Researcher: The surface our minibinder covers is a loop and the helical stretches on either side of it, in a death domain-containing protein from the TACK group.

The target sequence is: MSRTVLSAILAEMSIWLNATETEQLHNELLAYFGLVGALNECQALENAWQEPYNRREIEEFIKAWLKRKQRRREEILTGIV

The starting binder, 73 residues long, is: SEYEALKRRVRLFLPELKSYVREIKRKTSDPEIIAEAESYLRLFERNRDDVGKAFRSYYVFRYWFNKALAALQ

Co-folded model of the target and the binder:
């Protein structure tokens, strides 16, 4: 599945994710925006990115997602009880 | 309360978005464009009970609609 729109967004934000992470984030973004099941989900995400209210929401969602992912990784690496 | 005011605004979005579908149908008979407008309306209708999703999907549809109208001149 092409994630061209999300990949472009991440590039603009100077963020690199592997394919699995990109797919996870894409699905979570669509759910957050109520866009799961749009006829063209990539185009719907592009329309969200181009709209100023939603662009800000996308940026904040991605930043929060990265913090959650980083925290989880640190918990795994330091999971000494 | 601010939450109740936002819920009232969400209720007003539905007739506005229905008017977008009517306007698209008036301007074109292209079935792909009409289906896309109707799809955005269905997404909003599904999202109505979540104020955040309702606002986010409303603005996506409004942006798409304005772009579609410009292209259909």
């Amino acid at each position: 599945m092409s994630r061209t729109v999300l990949s472009a967004i991440l590039a603009e934000m100077s963020i690199w994710l592997n394919a699995t992470e990109t797919e996870q984030l894409h699905n979570e973004l669509l759910a957050y925006f109520g866009l799961v099941g749009a006829l063209n989900e990539c185009q719907a995400l592009e329309n969200a990115w181009q709209e100023p209210y939603n662009r800000r929401e996308i940026e904040e969602f991605i930043k929060a997602w990265l913090k959650r992912k980083q925290r989880r990784r640190e918990e795994i690496l330091t999971g000494i009880v | 309360s601010e939450y109740e005011a936002l819920k009232r605004r969400v209720r007003l979005f539905l007739p506005e978005l229905k008017s977008y579908v009517r306007e698209i149908k008036r301007k074109t008979s292209d079935p792909e464009i009409i289906a896309e407008a109707e799809s955005y309306l269905r997404l909003f209708e599904r999202n109505r009970d979540d104020v955040g999703k309702a606002f986010r999907s409303y603005y996506v549809f409004r942006y798409w609609f304005n772009k579609a109208l410009a292209a259909l001149q």

How do they meet?

Modeller: Binder helix 2 lies along the target loop from G34 to L39, while helix 3 reaches target Y32, F33 and the stretch from N47 to E57. The structures, and whether each mutation helps or hurts binding, are computed predictions that no measurement has confirmed. Each round is compared with the reference, the best design so far.

Researcher: What happens with Y40F+S57F, on helices 2 and 3?

Modeller: Predicted affinity falls sharply. In the reference, binder Y40 rests on target A44 and hydrogen-bonds to target N47, while binder S57 grazes target F33. The pair removes a hydrogen-bonding hydroxyl at 40 and adds bulk at 57. The variant has no reliable placement on the target, and neither mutation can be blamed alone.

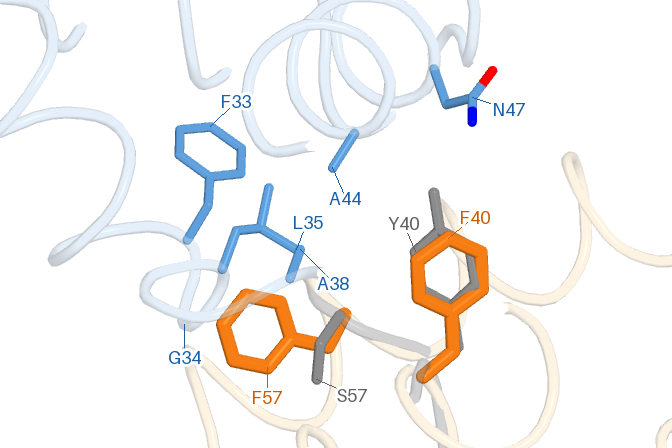
Y40F+S57F is overlaid on the earlier pose near target F33, A44 and N47, with old side chains gray, new ones orange and target residues blue. The close-ups each come from a single predicted structure, whose polar contacts are dashed; some don't hold up in repeat predictions, and the text doesn't count them.

Researcher: And Y59G, in helix 3?

Modeller: The modelled interface deteriorates. The binder's tyrosine lies against target E51 and Y53, whereas glycine only brushes target E51 and N54. Losing the ring's broad packing surface probably accounts for it.

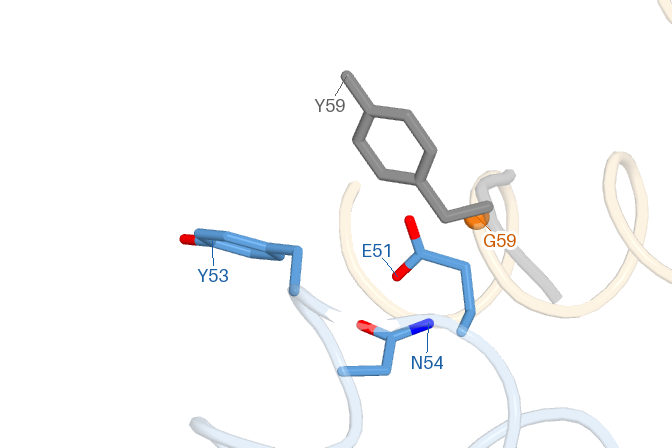
Y59G is shown with target E51, Y53 and N54.

Researcher: What about F55I, one turn earlier?

Modeller: Predicted affinity rises, and this becomes the reference. Binder F55 hardly reaches target Y53, but isoleucine settles against it. The branched side chain seems to fit beside that ring better, despite being smaller.

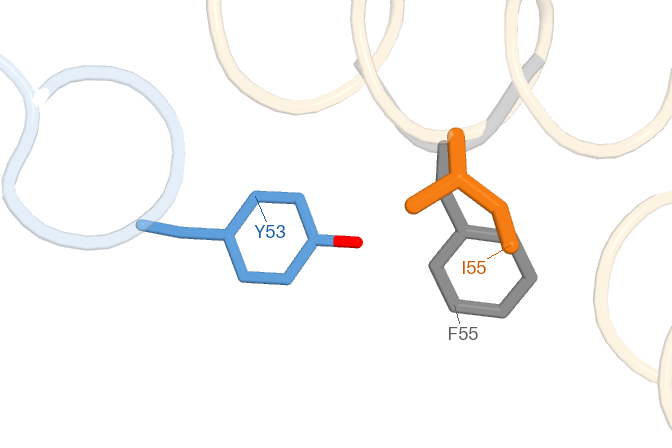
F55I appears beside target Y53.

Researcher: With I55 carried forward, what does K53W do?

Modeller: The modelled interface deteriorates badly. Binder K53, in helix 3, sits against target G34 at the start of the loop. With tryptophan, no dependable arrangement emerges. A rigid double ring may not fit where a flexible lysine lies close to the target backbone.

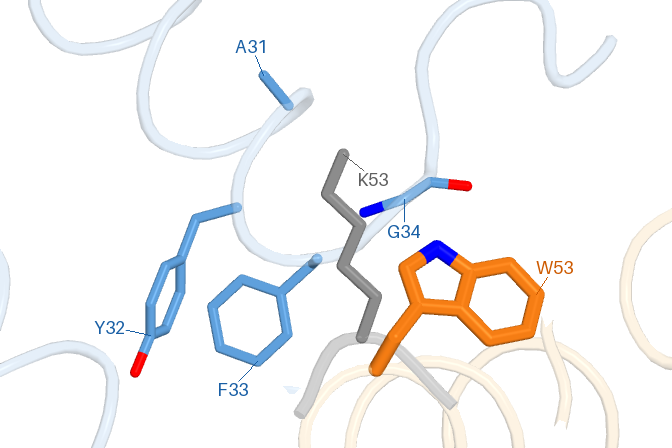
K53W is shown with target A31, Y32, F33 and G34.

Researcher: How does R46E+R56P fare?

Modeller: Predicted affinity falls steeply. In the reference, binder R46 hydrogen-bonds to the backbone of target V36. Binder R56 lies on target Y32 and F33, bonds to both the side chain and backbone of Y32, and uses its own backbone to bond to target N54. Glutamate cannot donate hydrogen bonds as arginine does, and proline may distort helix 3. Either could matter, and the variant's contacts are too uncertain to read.

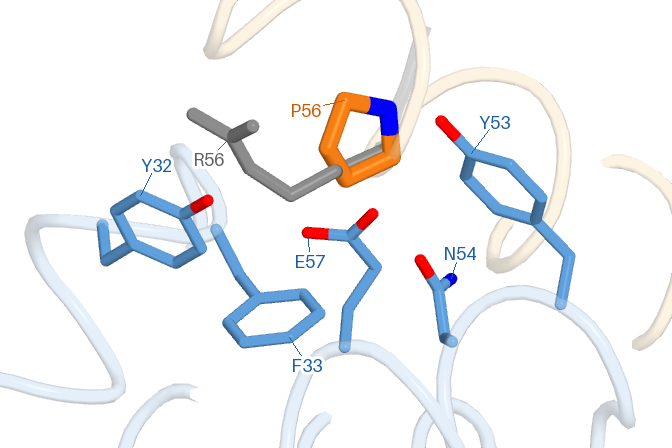
R56P is overlaid on the earlier pose near target Y32, F33, N54 and E57.

Researcher: And R56H by itself?

Modeller: Again predicted affinity falls a long way, with no trustworthy binding geometry. This round isolates binder position 56. Histidine can form hydrogen bonds, but probably lacks the reach to reproduce arginine's combination of bonding and packing around target Y32 and F33.

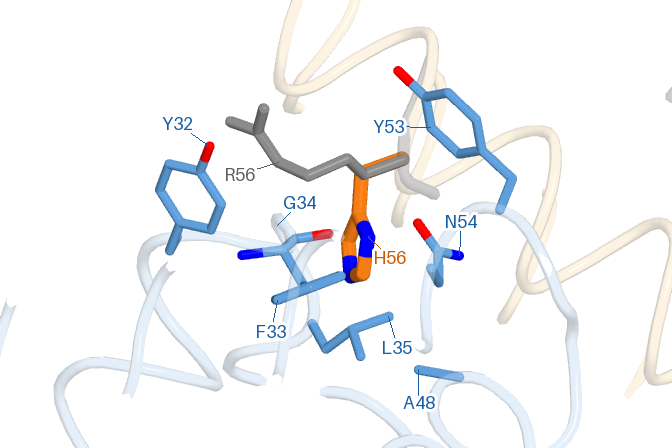
R56H is overlaid on the earlier pose near target Y32, F33 and N54.

Researcher: What does R46V do in helix 2?

Modeller: The modelled interface deteriorates. The arginine's hydrogen bond to the backbone of target V36 disappears, and valine makes no lasting contact in its place. That exposed loop backbone appears to suit a long side chain with a donor at its tip.

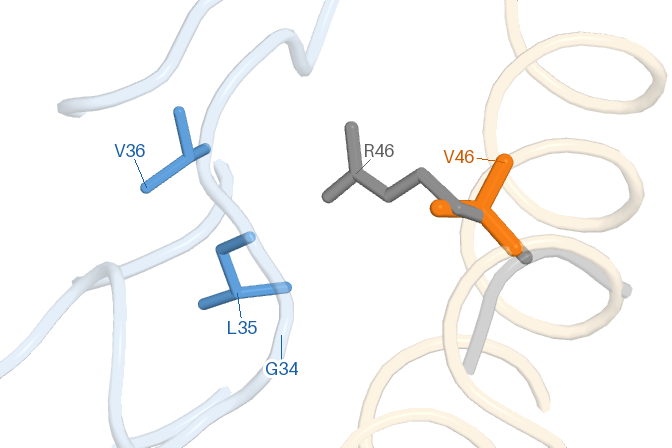
R46V appears with target G34, L35 and V36.

Researcher: What about Y59G now that the binder carries I55?

Modeller: Predicted affinity falls sharply. Packing against target E51 and Y53 gives way to a glancing contact with target N54. Elsewhere, binder Y40 and L43 stop packing against target A44 and L35, respectively, while binder F61 meets target L35 and binder W64 meets target N47. This suggests that the binder shifts without the ring, and that the new contacts do not compensate.

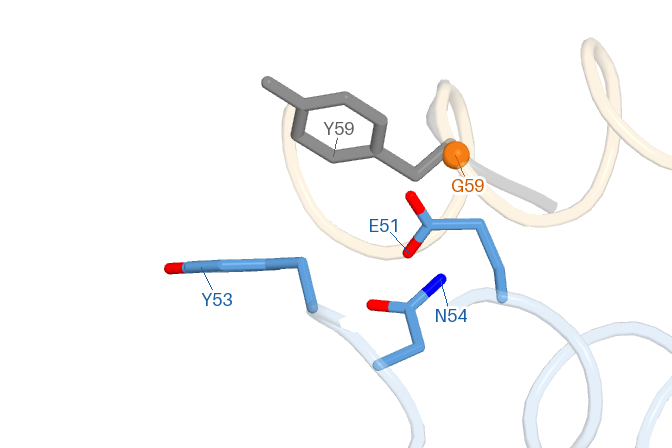
Y59G is drawn beside target E51, Y53 and N54.

Researcher: How about K53Q+V60W, both in helix 3?

Modeller: The modelled interface deteriorates severely, leaving the binder's position unresolved. In the reference, binder K53 covers target G34, and binder V60 nestles against target L35 and A48. Tryptophan may overfill that hydrophobic spot, but its effect cannot be separated from the loss of lysine.

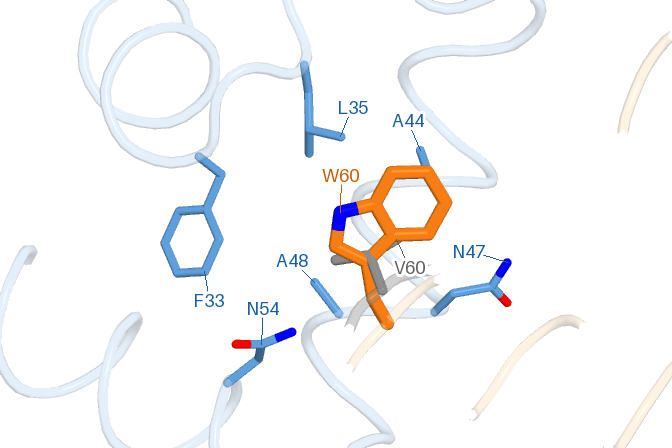
V60W is shown among target F33, L35, A44 and A48.

Researcher: What comes of A35E, in helix 2?

Modeller: Predicted affinity is essentially unchanged, so the reference keeps alanine. Binder A35 only skims target L39, and the longer glutamate packs against it. A charged side chain may gain little from lying beside a leucine.

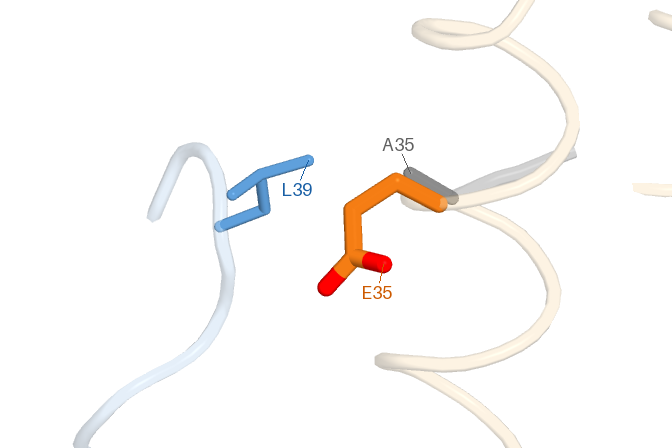
A35E appears next to target L39.

Researcher: And K53M+V60M?

Modeller: There is a large fall in predicted affinity. The original residues meet target G34, L35 and A48, but the methionine variant cannot be placed with confidence. Flexible hydrophobic replacements are apparently not enough. The cause could be lost charge at binder position 53, extra length at 60, or both.

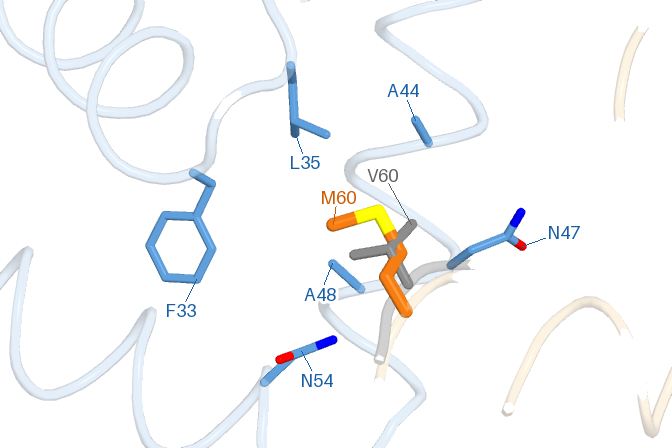
V60M is shown among target F33, L35, A44 and A48.

Researcher: What does Y59Q give?

Modeller: The modelled interface deteriorates. Glutamine makes only faint contact with target E51, Y53 and N54, where tyrosine packs against the first two. Binder I55 also loses its packing with target Y53, and binder R56 its backbone bond to target N54. Together with the glycine rounds, this suggests that the ring supports neighbouring contacts as well as its own.

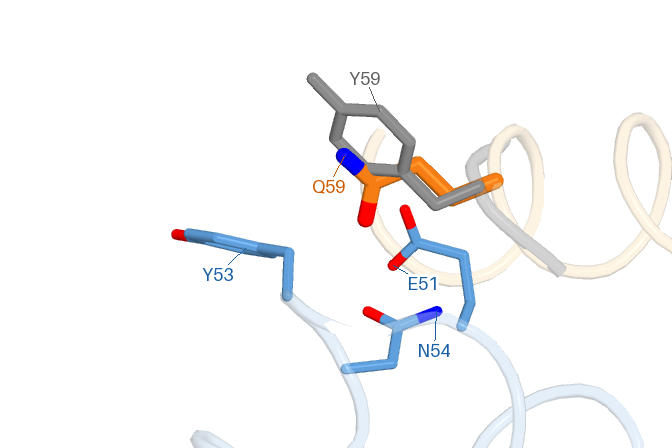
Y59Q is drawn with target E51, Y53 and N54.

Researcher: What about R48M, in helix 2?

Modeller: Predicted affinity holds about level, and the mutation is not kept. Neither side chain makes a persistent target contact. Binder Y40 loses its contacts with target A44 and N47, and binder F61 replaces binder L43 against target L35. The contacts do not explain why these shifts make so little difference.

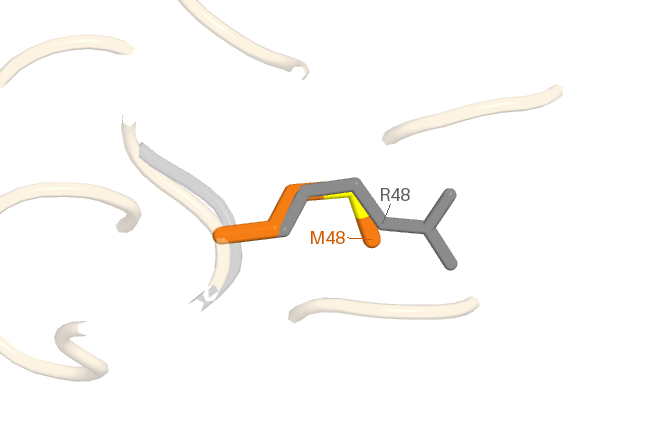
R48M is shown with no target residue near enough to draw.

Researcher: And L43H, on the same helix?

Modeller: Predicted affinity falls heavily, and no convincing bound arrangement remains. In the reference, binder L43 lies against target L35 and A38, a nonpolar part of the loop. Histidine's flat, polar ring is probably a poor match in both shape and chemistry.

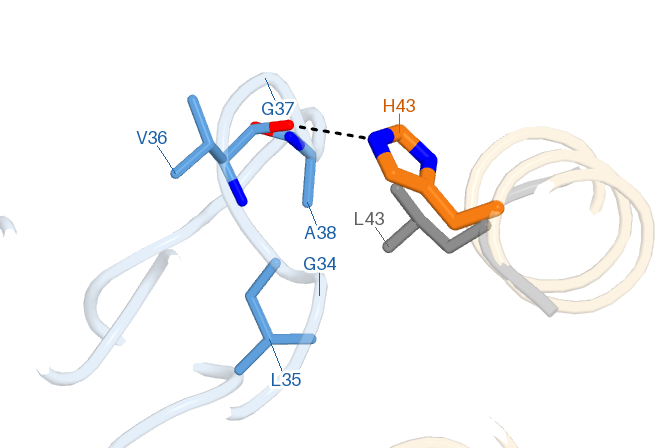
L43H appears along the target loop from G34 to A38.

Researcher: How does S39N+Y63H turn out?

Modeller: The modelled interface improves, and both mutations join I55 in the reference. On helix 2, binder S39 simply rests against target L39. Asparagine packs against target A38 and L39 and hydrogen-bonds to the backbone of target G37 and L39, as its longer amide is equipped to do. On helix 3, binder H63 keeps tyrosine's packing with target N47, Q50 and E51 and adds a hydrogen bond to Q50. Binder K67 also gains a bond to target Q50. This round alone cannot divide the credit.

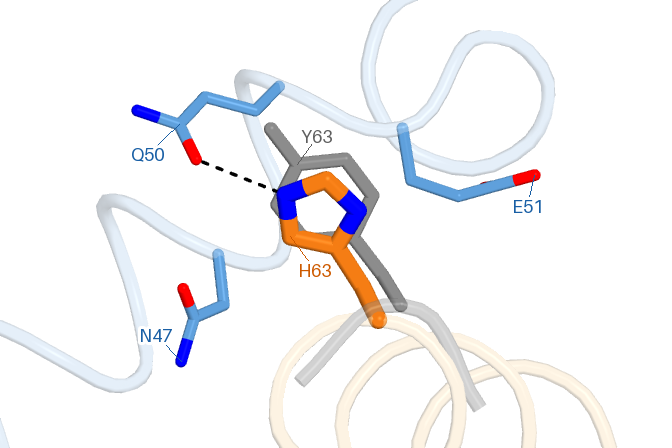
Y63H is shown with target N47, Q50 and E51.

Researcher: What happens with H63Y, leaving N39 in place?

Modeller: Predicted affinity stays about the same, so the reference retains H63. Tyrosine packs against the same target residues, N47, Q50 and E51, but the bonds from binder H63 and K67 to target Q50 vanish. Those bonds therefore seem to add little, which points to S39N as the main source of the preceding gain.

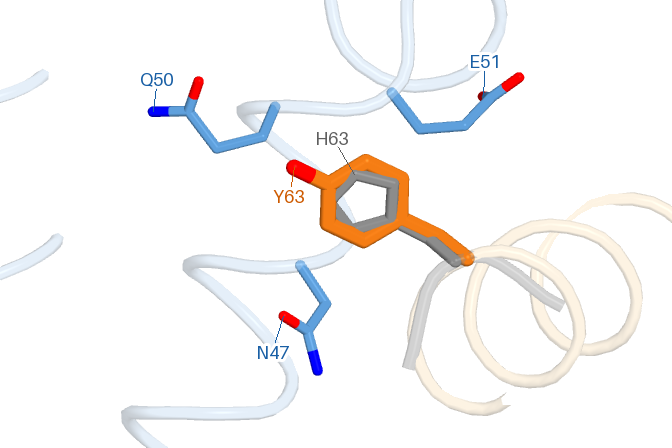
H63Y is drawn with target N47, Q50 and E51.

Researcher: Which design comes out best overall?

Modeller: It is the one carrying S39N+F55I+Y63H, with predicted affinity far above the start and a confidently modelled interface.

Its sequence is: SEYEALKRRVRLFLPELKSYVREIKRKTSDPEIIAEAENYLRLFERNRDDVGKAIRSYYVFRHWFNKALAALQ

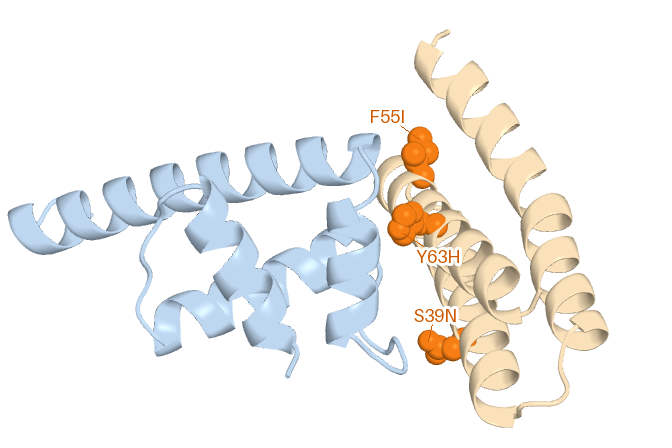
The whole final complex shows the target in pale blue and the binder in pale orange, with the side chains changed by S39N+F55I+Y63H as orange spheres.

Researcher: So what does this target want from a binder?

Modeller: Along the target loop, the predictions favor side chains that hydrogen-bond to exposed backbone, as binder N39, R46 and N47 do, beside a nonpolar L43. On helix 3, they favor arginine at 56 against target Y32 and F33, with branched I55 and aromatic Y59 against target Y53. Binder position 63 accepts either histidine or tyrosine. Binder Y40, K53 and a compact V60 look worth keeping, although 40 and 60 change only in paired mutations.

The predictions disfavor removing the ring at binder position 59, shortening the arginines at 46 and 56, and placing histidine at 43 or tryptophan at 53. An extra contact, as with binder E35, does not necessarily raise predicted affinity. What they favor most is a close fit to the target's aromatic residues together with hydrogen bonds to its loop backbone.